Scientist: What is the target, and where does the binder sit on it?

Colleague: It is a histidine-containing phosphotransfer protein from the flowering plant group Pentapetalae. The modelled site is mostly helical, with a hydrophobic patch next to a stretch of small residues and a cluster of charged ones.

Scientist: The target sequence is: MAANRQALNEQLQKIVDSLKEQGMLDKQFGLVHSLKESNSPFFLAEIIPMFCQNVQTILRDLTQTLDKEPVNYYDLEEYCIKLKGCTSSIGARRMALACVTLRQASENKNKDGCILALNGIKHEYYNLQSSLDSIVQLERRILCHNA

The starting design, a 94-residue minibinder, is: SEESEERRREPFIYYLLFRIQQIFFELKDLLESRSARGRSRARRLFRRAERYFRELERALRRSSGSGARREARGFTRSKDRLQQQLDELYEEVR

Colleague: The binder's first helix makes most of the starting contacts, and its second reaches target Tyr74 and Glu77. All structures and outcomes here are computed predictions, with no experimental confirmation.

Scientist: The first trial changes the binder by Glu26→Gln + Ser33→Glu. What happens?

Colleague: It ranks better and becomes the working design. Both positions lie in the first helix. Ser33 only grazes target Arg103, whereas Glu33 forms a salt bridge with it, despite the like charge of target Glu107 nearby. Gln26 keeps the contact with target Ile81. The new bridge is a plausible cause, though binder Asp29 gives up its own bridge to Arg103, and neither substitution is tested alone.

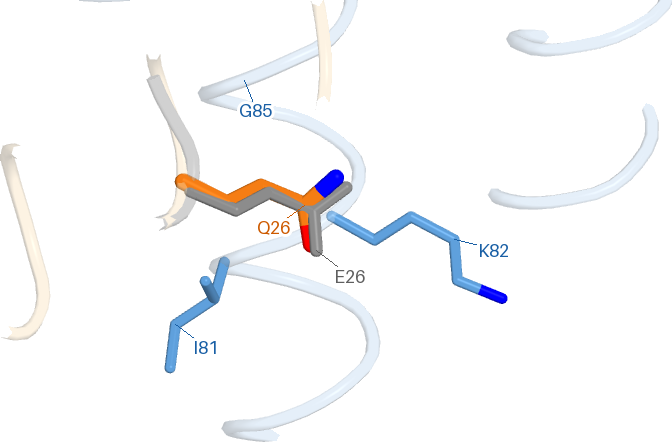
Glu26→Gln is shown with the old side chain in gray, the new one in orange, and target Ile81, Lys82 and Gly85 in blue. Dashes in these pictures mark polar contacts in a single prediction; the text follows the consensus of the predictions, so the two can differ.

Scientist: What about Ser35→Thr?

Colleague: The ranking is about the same, so the working design stays. This loop position has no lasting contact with the target as either serine or threonine.

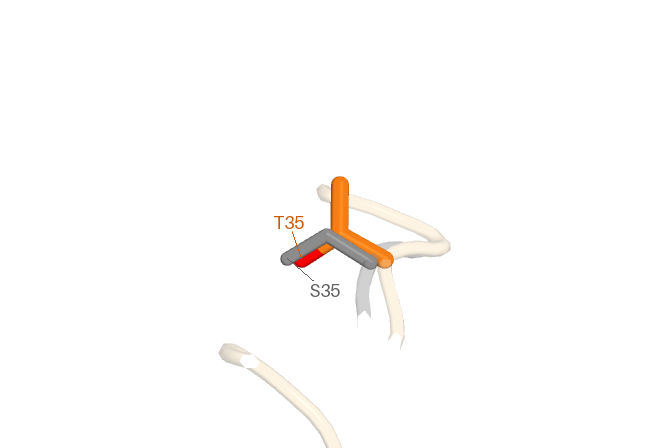
Ser35→Thr is shown with no target residue near enough to draw.

Scientist: And Glu10→Arg + Arg37→Lys?

Colleague: The pair is predicted to bind better, and both carry forward. In the first helix, position 10 loses its hydrogen bond to target Ser40. In the second, Lys37 keeps arginine's salt bridge to target Glu77. Binder Arg19 gains a hydrogen bond to target Asn54, but the contacts at the substituted positions do not explain the gain.

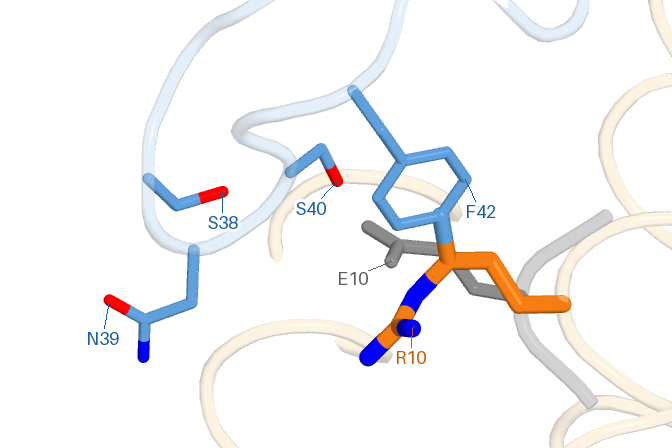
Glu10→Arg appears with target Ser38, Asn39, Ser40 and Phe42.

Scientist: How does Phe25→Glu + Gly67→Pro fare?

Colleague: It ranks far worse and is dropped. Phe25, in the first helix, lies against target Gln28, Gly85, Ser88 and Ser89. Glutamate loses Gln28 and puts a charge where a ring covers neutral residues, which is probably costly. Binder Tyr14 also loses contact with target Glu46 and Ile47. Position 67 has no stable target contact either way, but proline could disrupt the third helix, so either substitution may be responsible.

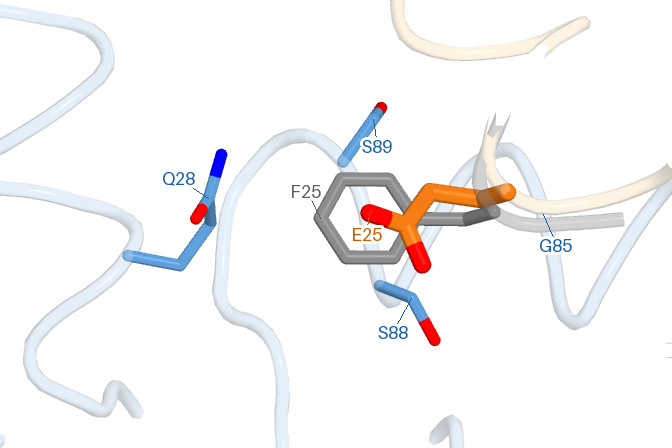
Phe25→Glu is shown beside target Gln28, Gly85, Ser88 and Ser89.

Scientist: What comes of Phe25→Tyr + Arg44→Val?

Colleague: The modelled interaction gets weaker, and neither is kept. Tyrosine retains most of the ring's contacts and adds a hydrogen bond to target Gln28. In the second helix, Arg44 has a hydrogen bond to target Tyr74 and a salt bridge to target Glu78, and the short, nonpolar valine makes neither. That loss may matter, though the tyrosine could also contribute.

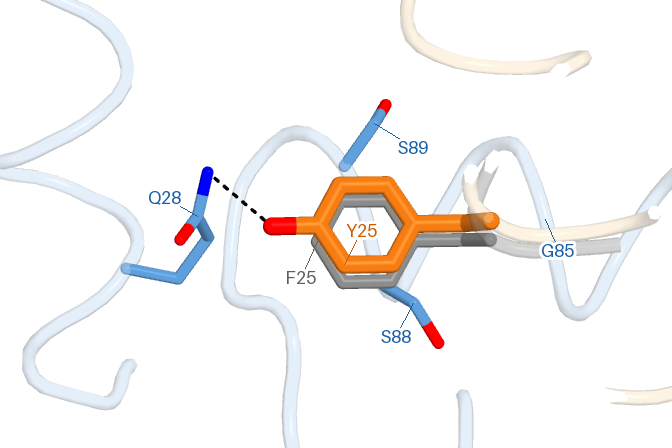
Phe25→Tyr appears among target Gln28, Gly85, Ser88 and Ser89.

Scientist: And Arg10→Lys + Tyr14→Trp?

Colleague: Predicted binding is essentially unchanged, so the working design stands. Lys10 just brushes target Ser40. Trp14, in the first helix, still rests against target Phe43 and Glu46, but lacks tyrosine's hydrogen bond to Ser40 and its contacts with target Ile47 and Met50. Another aromatic seems tolerable here, without evident advantage.

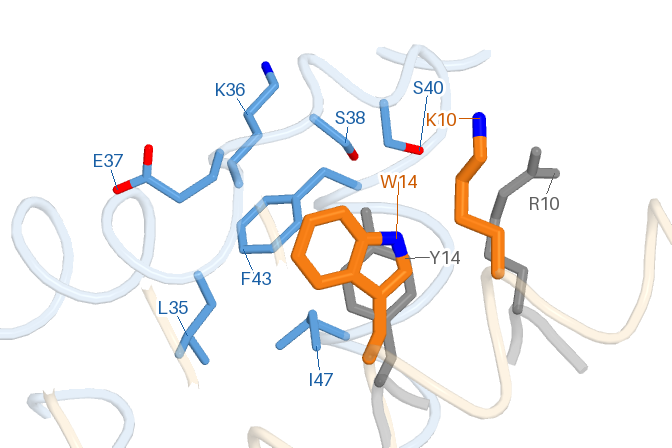
Arg10→Lys + Tyr14→Trp is shown with target residues including Leu35, Ser40, Phe43 and Ile47.

Scientist: What does Arg10→Gly + Gln21→Ala do?

Colleague: It ranks worse and is set aside. Gln21, in the first helix, leans on target Ser89, which alanine hardly reaches. Position 10 has no stable contact before or after, but glycine's flexibility may loosen the helix. Either effect could account for the decline.

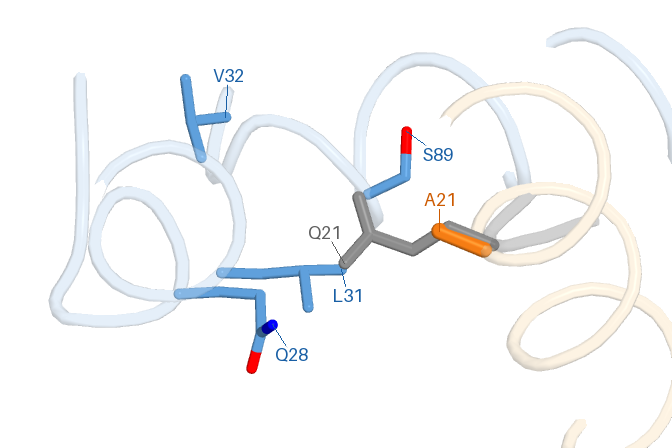
Gln21→Ala appears with target Gln28, Leu31, Val32 and Ser89.

Scientist: How about Asp29→Asn + Glu33→Met?

Colleague: This variant is predicted to bind worse, so both acids stay. From the first helix, Asp29 forms a salt bridge with target Lys84, and Glu33 with target Arg103. Their neutral replacements only skim the surface. That suggests this basic patch favors negative partners, though the two bridges cannot be weighed separately.

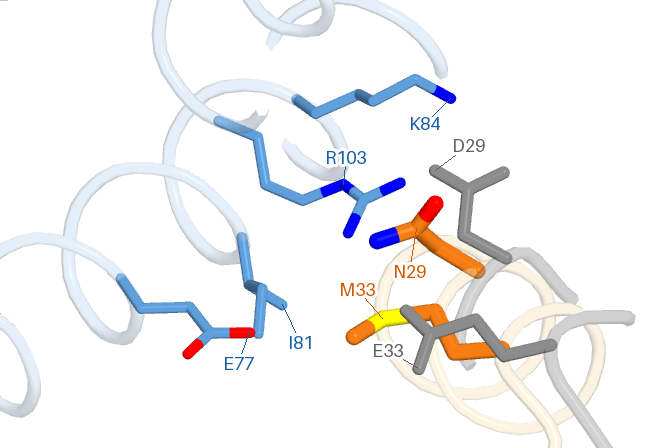
Asp29→Asn + Glu33→Met is shown with target Glu77, Ile81, Lys84 and Arg103.

Scientist: What happens with Phe18→Gly + Phe25→Tyr?

Colleague: The modelled interaction weakens, and the pair is discarded. Phe18, in the first helix, sits against hydrophobic target Ile47 and Phe51. Glycine loses both contacts and may also destabilize the helix. Tyr25 again hydrogen bonds to target Gln28, but its own effect is unresolved.

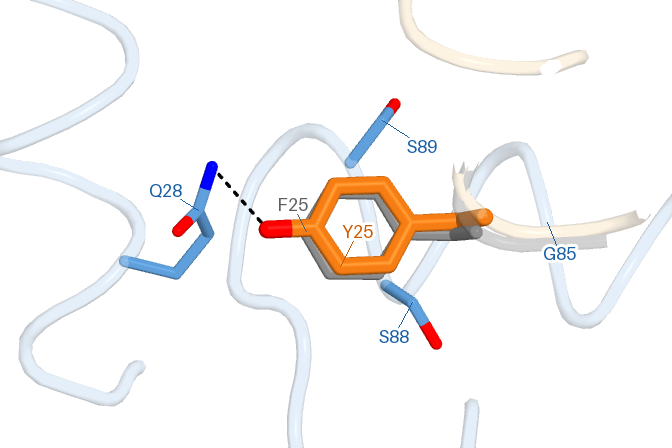
Phe25→Tyr is drawn with target Gln28, Gly85, Ser88 and Ser89.

Scientist: And Phe18→Ile + Phe25→Tyr?

Colleague: It also ranks worse than the working design, which keeps both phenylalanines. Ile18 touches target Leu35 and Ile47 but misses Phe51, so a branched aliphatic group may be a poor substitute for the ring. However, Tyr25, still bonded to target Gln28, appears only in variants that rank worse, and its hydroxyl could be a shared liability.

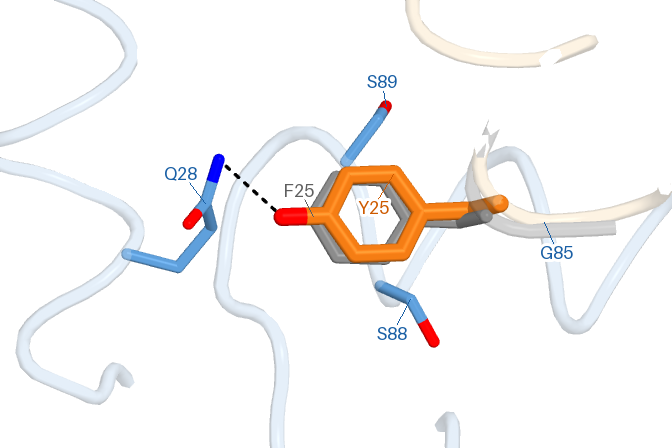
Target Gln28, Gly85, Ser88 and Ser89 are shown around Phe25→Tyr.

Scientist: What about Phe25→Asp + Gln26→Leu?

Colleague: It ranks far worse and is not kept. The prediction cannot place this binder reliably, so there are no new contacts to interpret. Beforehand, Phe25 covers the surface around target Gly85, and Gln26 touches target Ile81 and Lys82. As with Glu25, an acid at this position accompanies a large drop, but again it comes with another substitution.

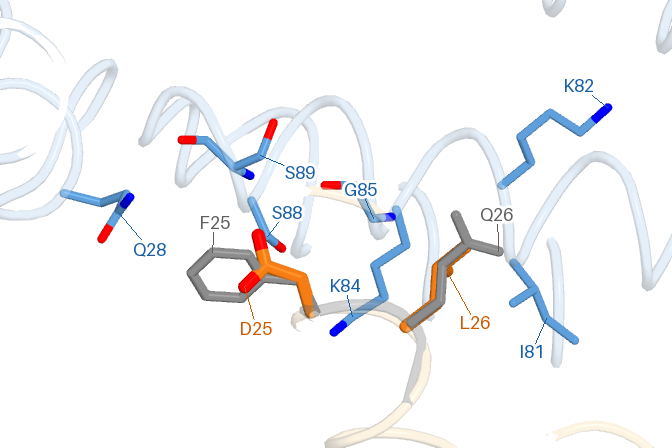
Phe25→Asp + Gln26→Leu is laid onto the earlier design's pose, with target residues including Gln28, Ile81, Lys82 and Ser89.

Scientist: How does Gly74→Tyr + Ser78→Leu do?

Colleague: It ranks about level, leaving the working design as it is. Both third-helix positions go from glancing contacts to resting on target Leu35, and the binder's new Tyr74 hydrogen bonds to that residue's backbone. The added contact brings no evident benefit.

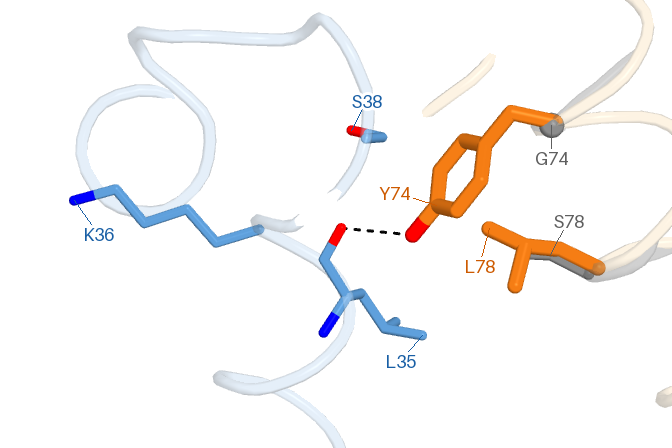
Gly74→Tyr + Ser78→Leu appears with target Leu35, Lys36 and Ser38.

Scientist: And Gln21→Leu + Arg41→Leu?

Colleague: The modelled interaction holds steady, and neither is adopted. Leu21 keeps the contact with target Ser89. In the second helix, Leu41 still touches target Glu78 but loses arginine's salt bridges to target Glu77 and Glu78. It also removes a positive charge near target Arg103, which may offset that loss.

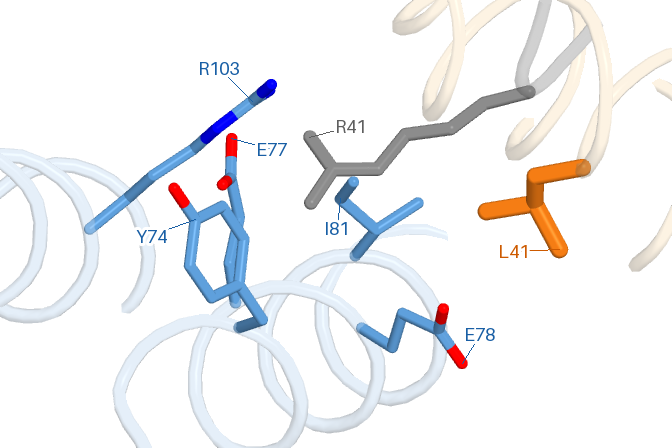
Arg41→Leu is shown with target Tyr74, Glu77, Glu78, Ile81 and Arg103.

Scientist: What does Pro11→Ser do?

Colleague: It is predicted to bind better and joins the working design. Proline, in the first helix, simply rests against target Glu46, while serine hydrogen bonds to it. This substitution comes alone, so the gain belongs to it. A donor likely suits the carboxylate, and removing proline may also ease the helix. Binder Arg19 loses its bond to target Asn54, so that bond appears dispensable.

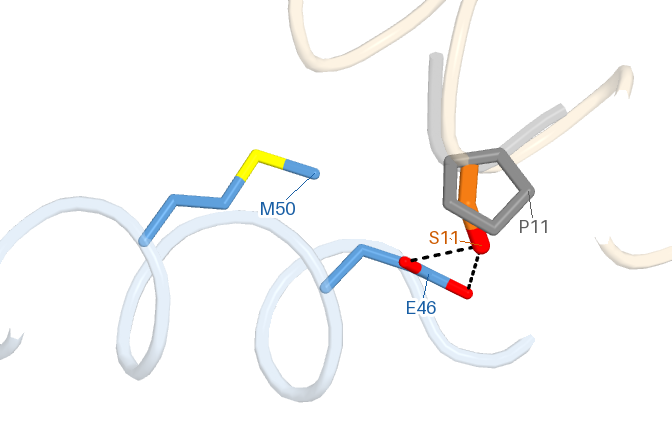
Pro11→Ser appears beside target Glu46 and Met50.

Scientist: What comes of Leu17→Glu + Arg41→Phe?

Colleague: The modelled interaction gets far weaker, so both are dropped. Leu17, in the first helix, meets target Leu35, whereas glutamate loses that hydrophobic contact and only grazes target Asn39. Binder Ser78 and Arg81 also lose their hydrogen bonds to the backbone of target Ser34. Phe41 touches target Glu78, Ile81 and Lys82 without salt bridges. Since the Leu41 variant lacks those bridges too and holds its rank, suspicion falls on Glu17, though the bulky ring may contribute.

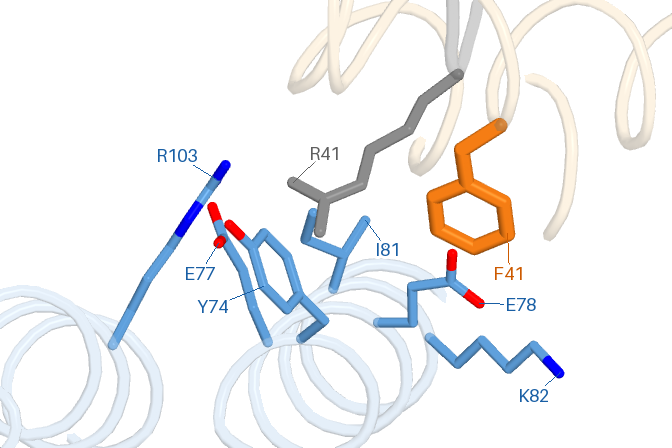
Arg41→Phe is shown with target Tyr74, Glu77, Glu78, Ile81, Lys82 and Arg103.

Scientist: How about Gln21→Leu + Gln22→Ser?

Colleague: The ranking hardly moves, and the working design stays. Leu21 again preserves the contact with target Ser89. Next to it, Ser22 touches target Cys86 as glutamine does and adds a hydrogen bond to its backbone, with no net gain for the pair.

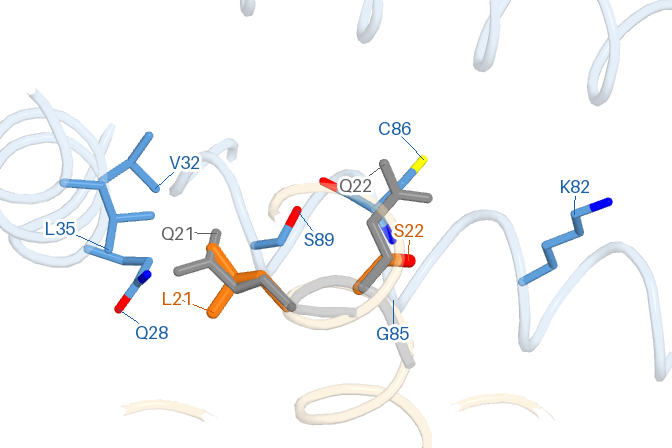
Gln21→Leu + Gln22→Ser appears with target residues including Val32, Gly85, Cys86 and Ser89.

Scientist: And Gln22→Ser + Ser40→Gln?

Colleague: It is predicted to bind about equally well and is not carried forward. Ser22 stays against target Cys86, and binder position 40, in the second helix, makes no lasting contact in either form. Elsewhere, gains and losses may cancel: binder Gln21 adds a hydrogen bond to target Ser89, while contacts with target Ser34 and Leu35 are lost.

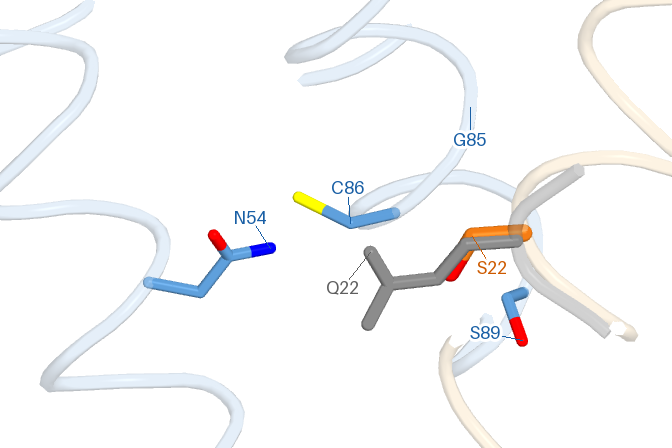
Gln22→Ser is shown with target Asn54, Gly85, Cys86 and Ser89.

Scientist: Which design is best overall?

Colleague: The one carrying Glu10→Arg + Pro11→Ser + Glu26→Gln + Ser33→Glu + Arg37→Lys. It ranks far better than the start, and its interface is predicted with confidence. Its sequence is: SEESEERRRRSFIYYLLFRIQQIFFQLKDLLEERSAKGRSRARRLFRRAERYFRELERALRRSSGSGARREARGFTRSKDRLQQQLDELYEEVR

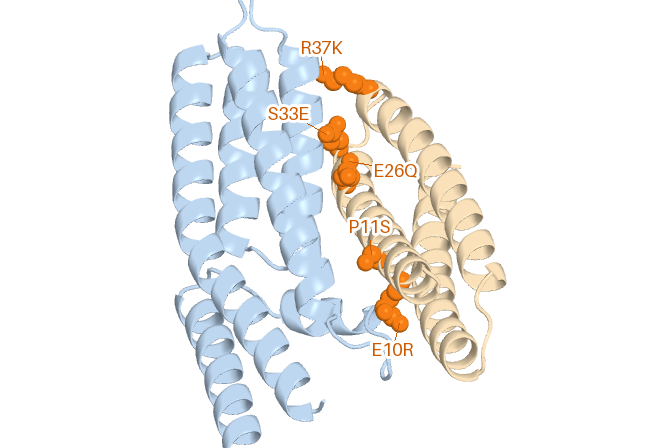
The final complex shows the target in pale blue and the binder in pale orange, with side chains that differ from the start as orange spheres.

Scientist: So what does this target want from a binder?

Colleague: The predictions favor a first helix with an aromatic, hydrophobic face: Tyr14 against target Phe43 and Ile47, Leu17 against target Leu35, Phe18 against target Ile47 and Phe51, and Phe25 over target Gly85, Ser88 and Ser89. Around it, they favor serine at 11 to hydrogen bond with target Glu46, and acids at 29 and 33 for target Lys84 and Arg103. On the second helix, Lys37 and Arg44 supply positive partners for target Glu77 and Glu78. Position 21 seems to need enough length to reach target Ser89, with glutamine or leucine both serving.

The changes to avoid, judging from paired substitutions, are acids at 17 or 25, tyrosine at 25, smaller side chains at 18 or 44, neutralizing 29 and 33 together, and new glycines or prolines within helices.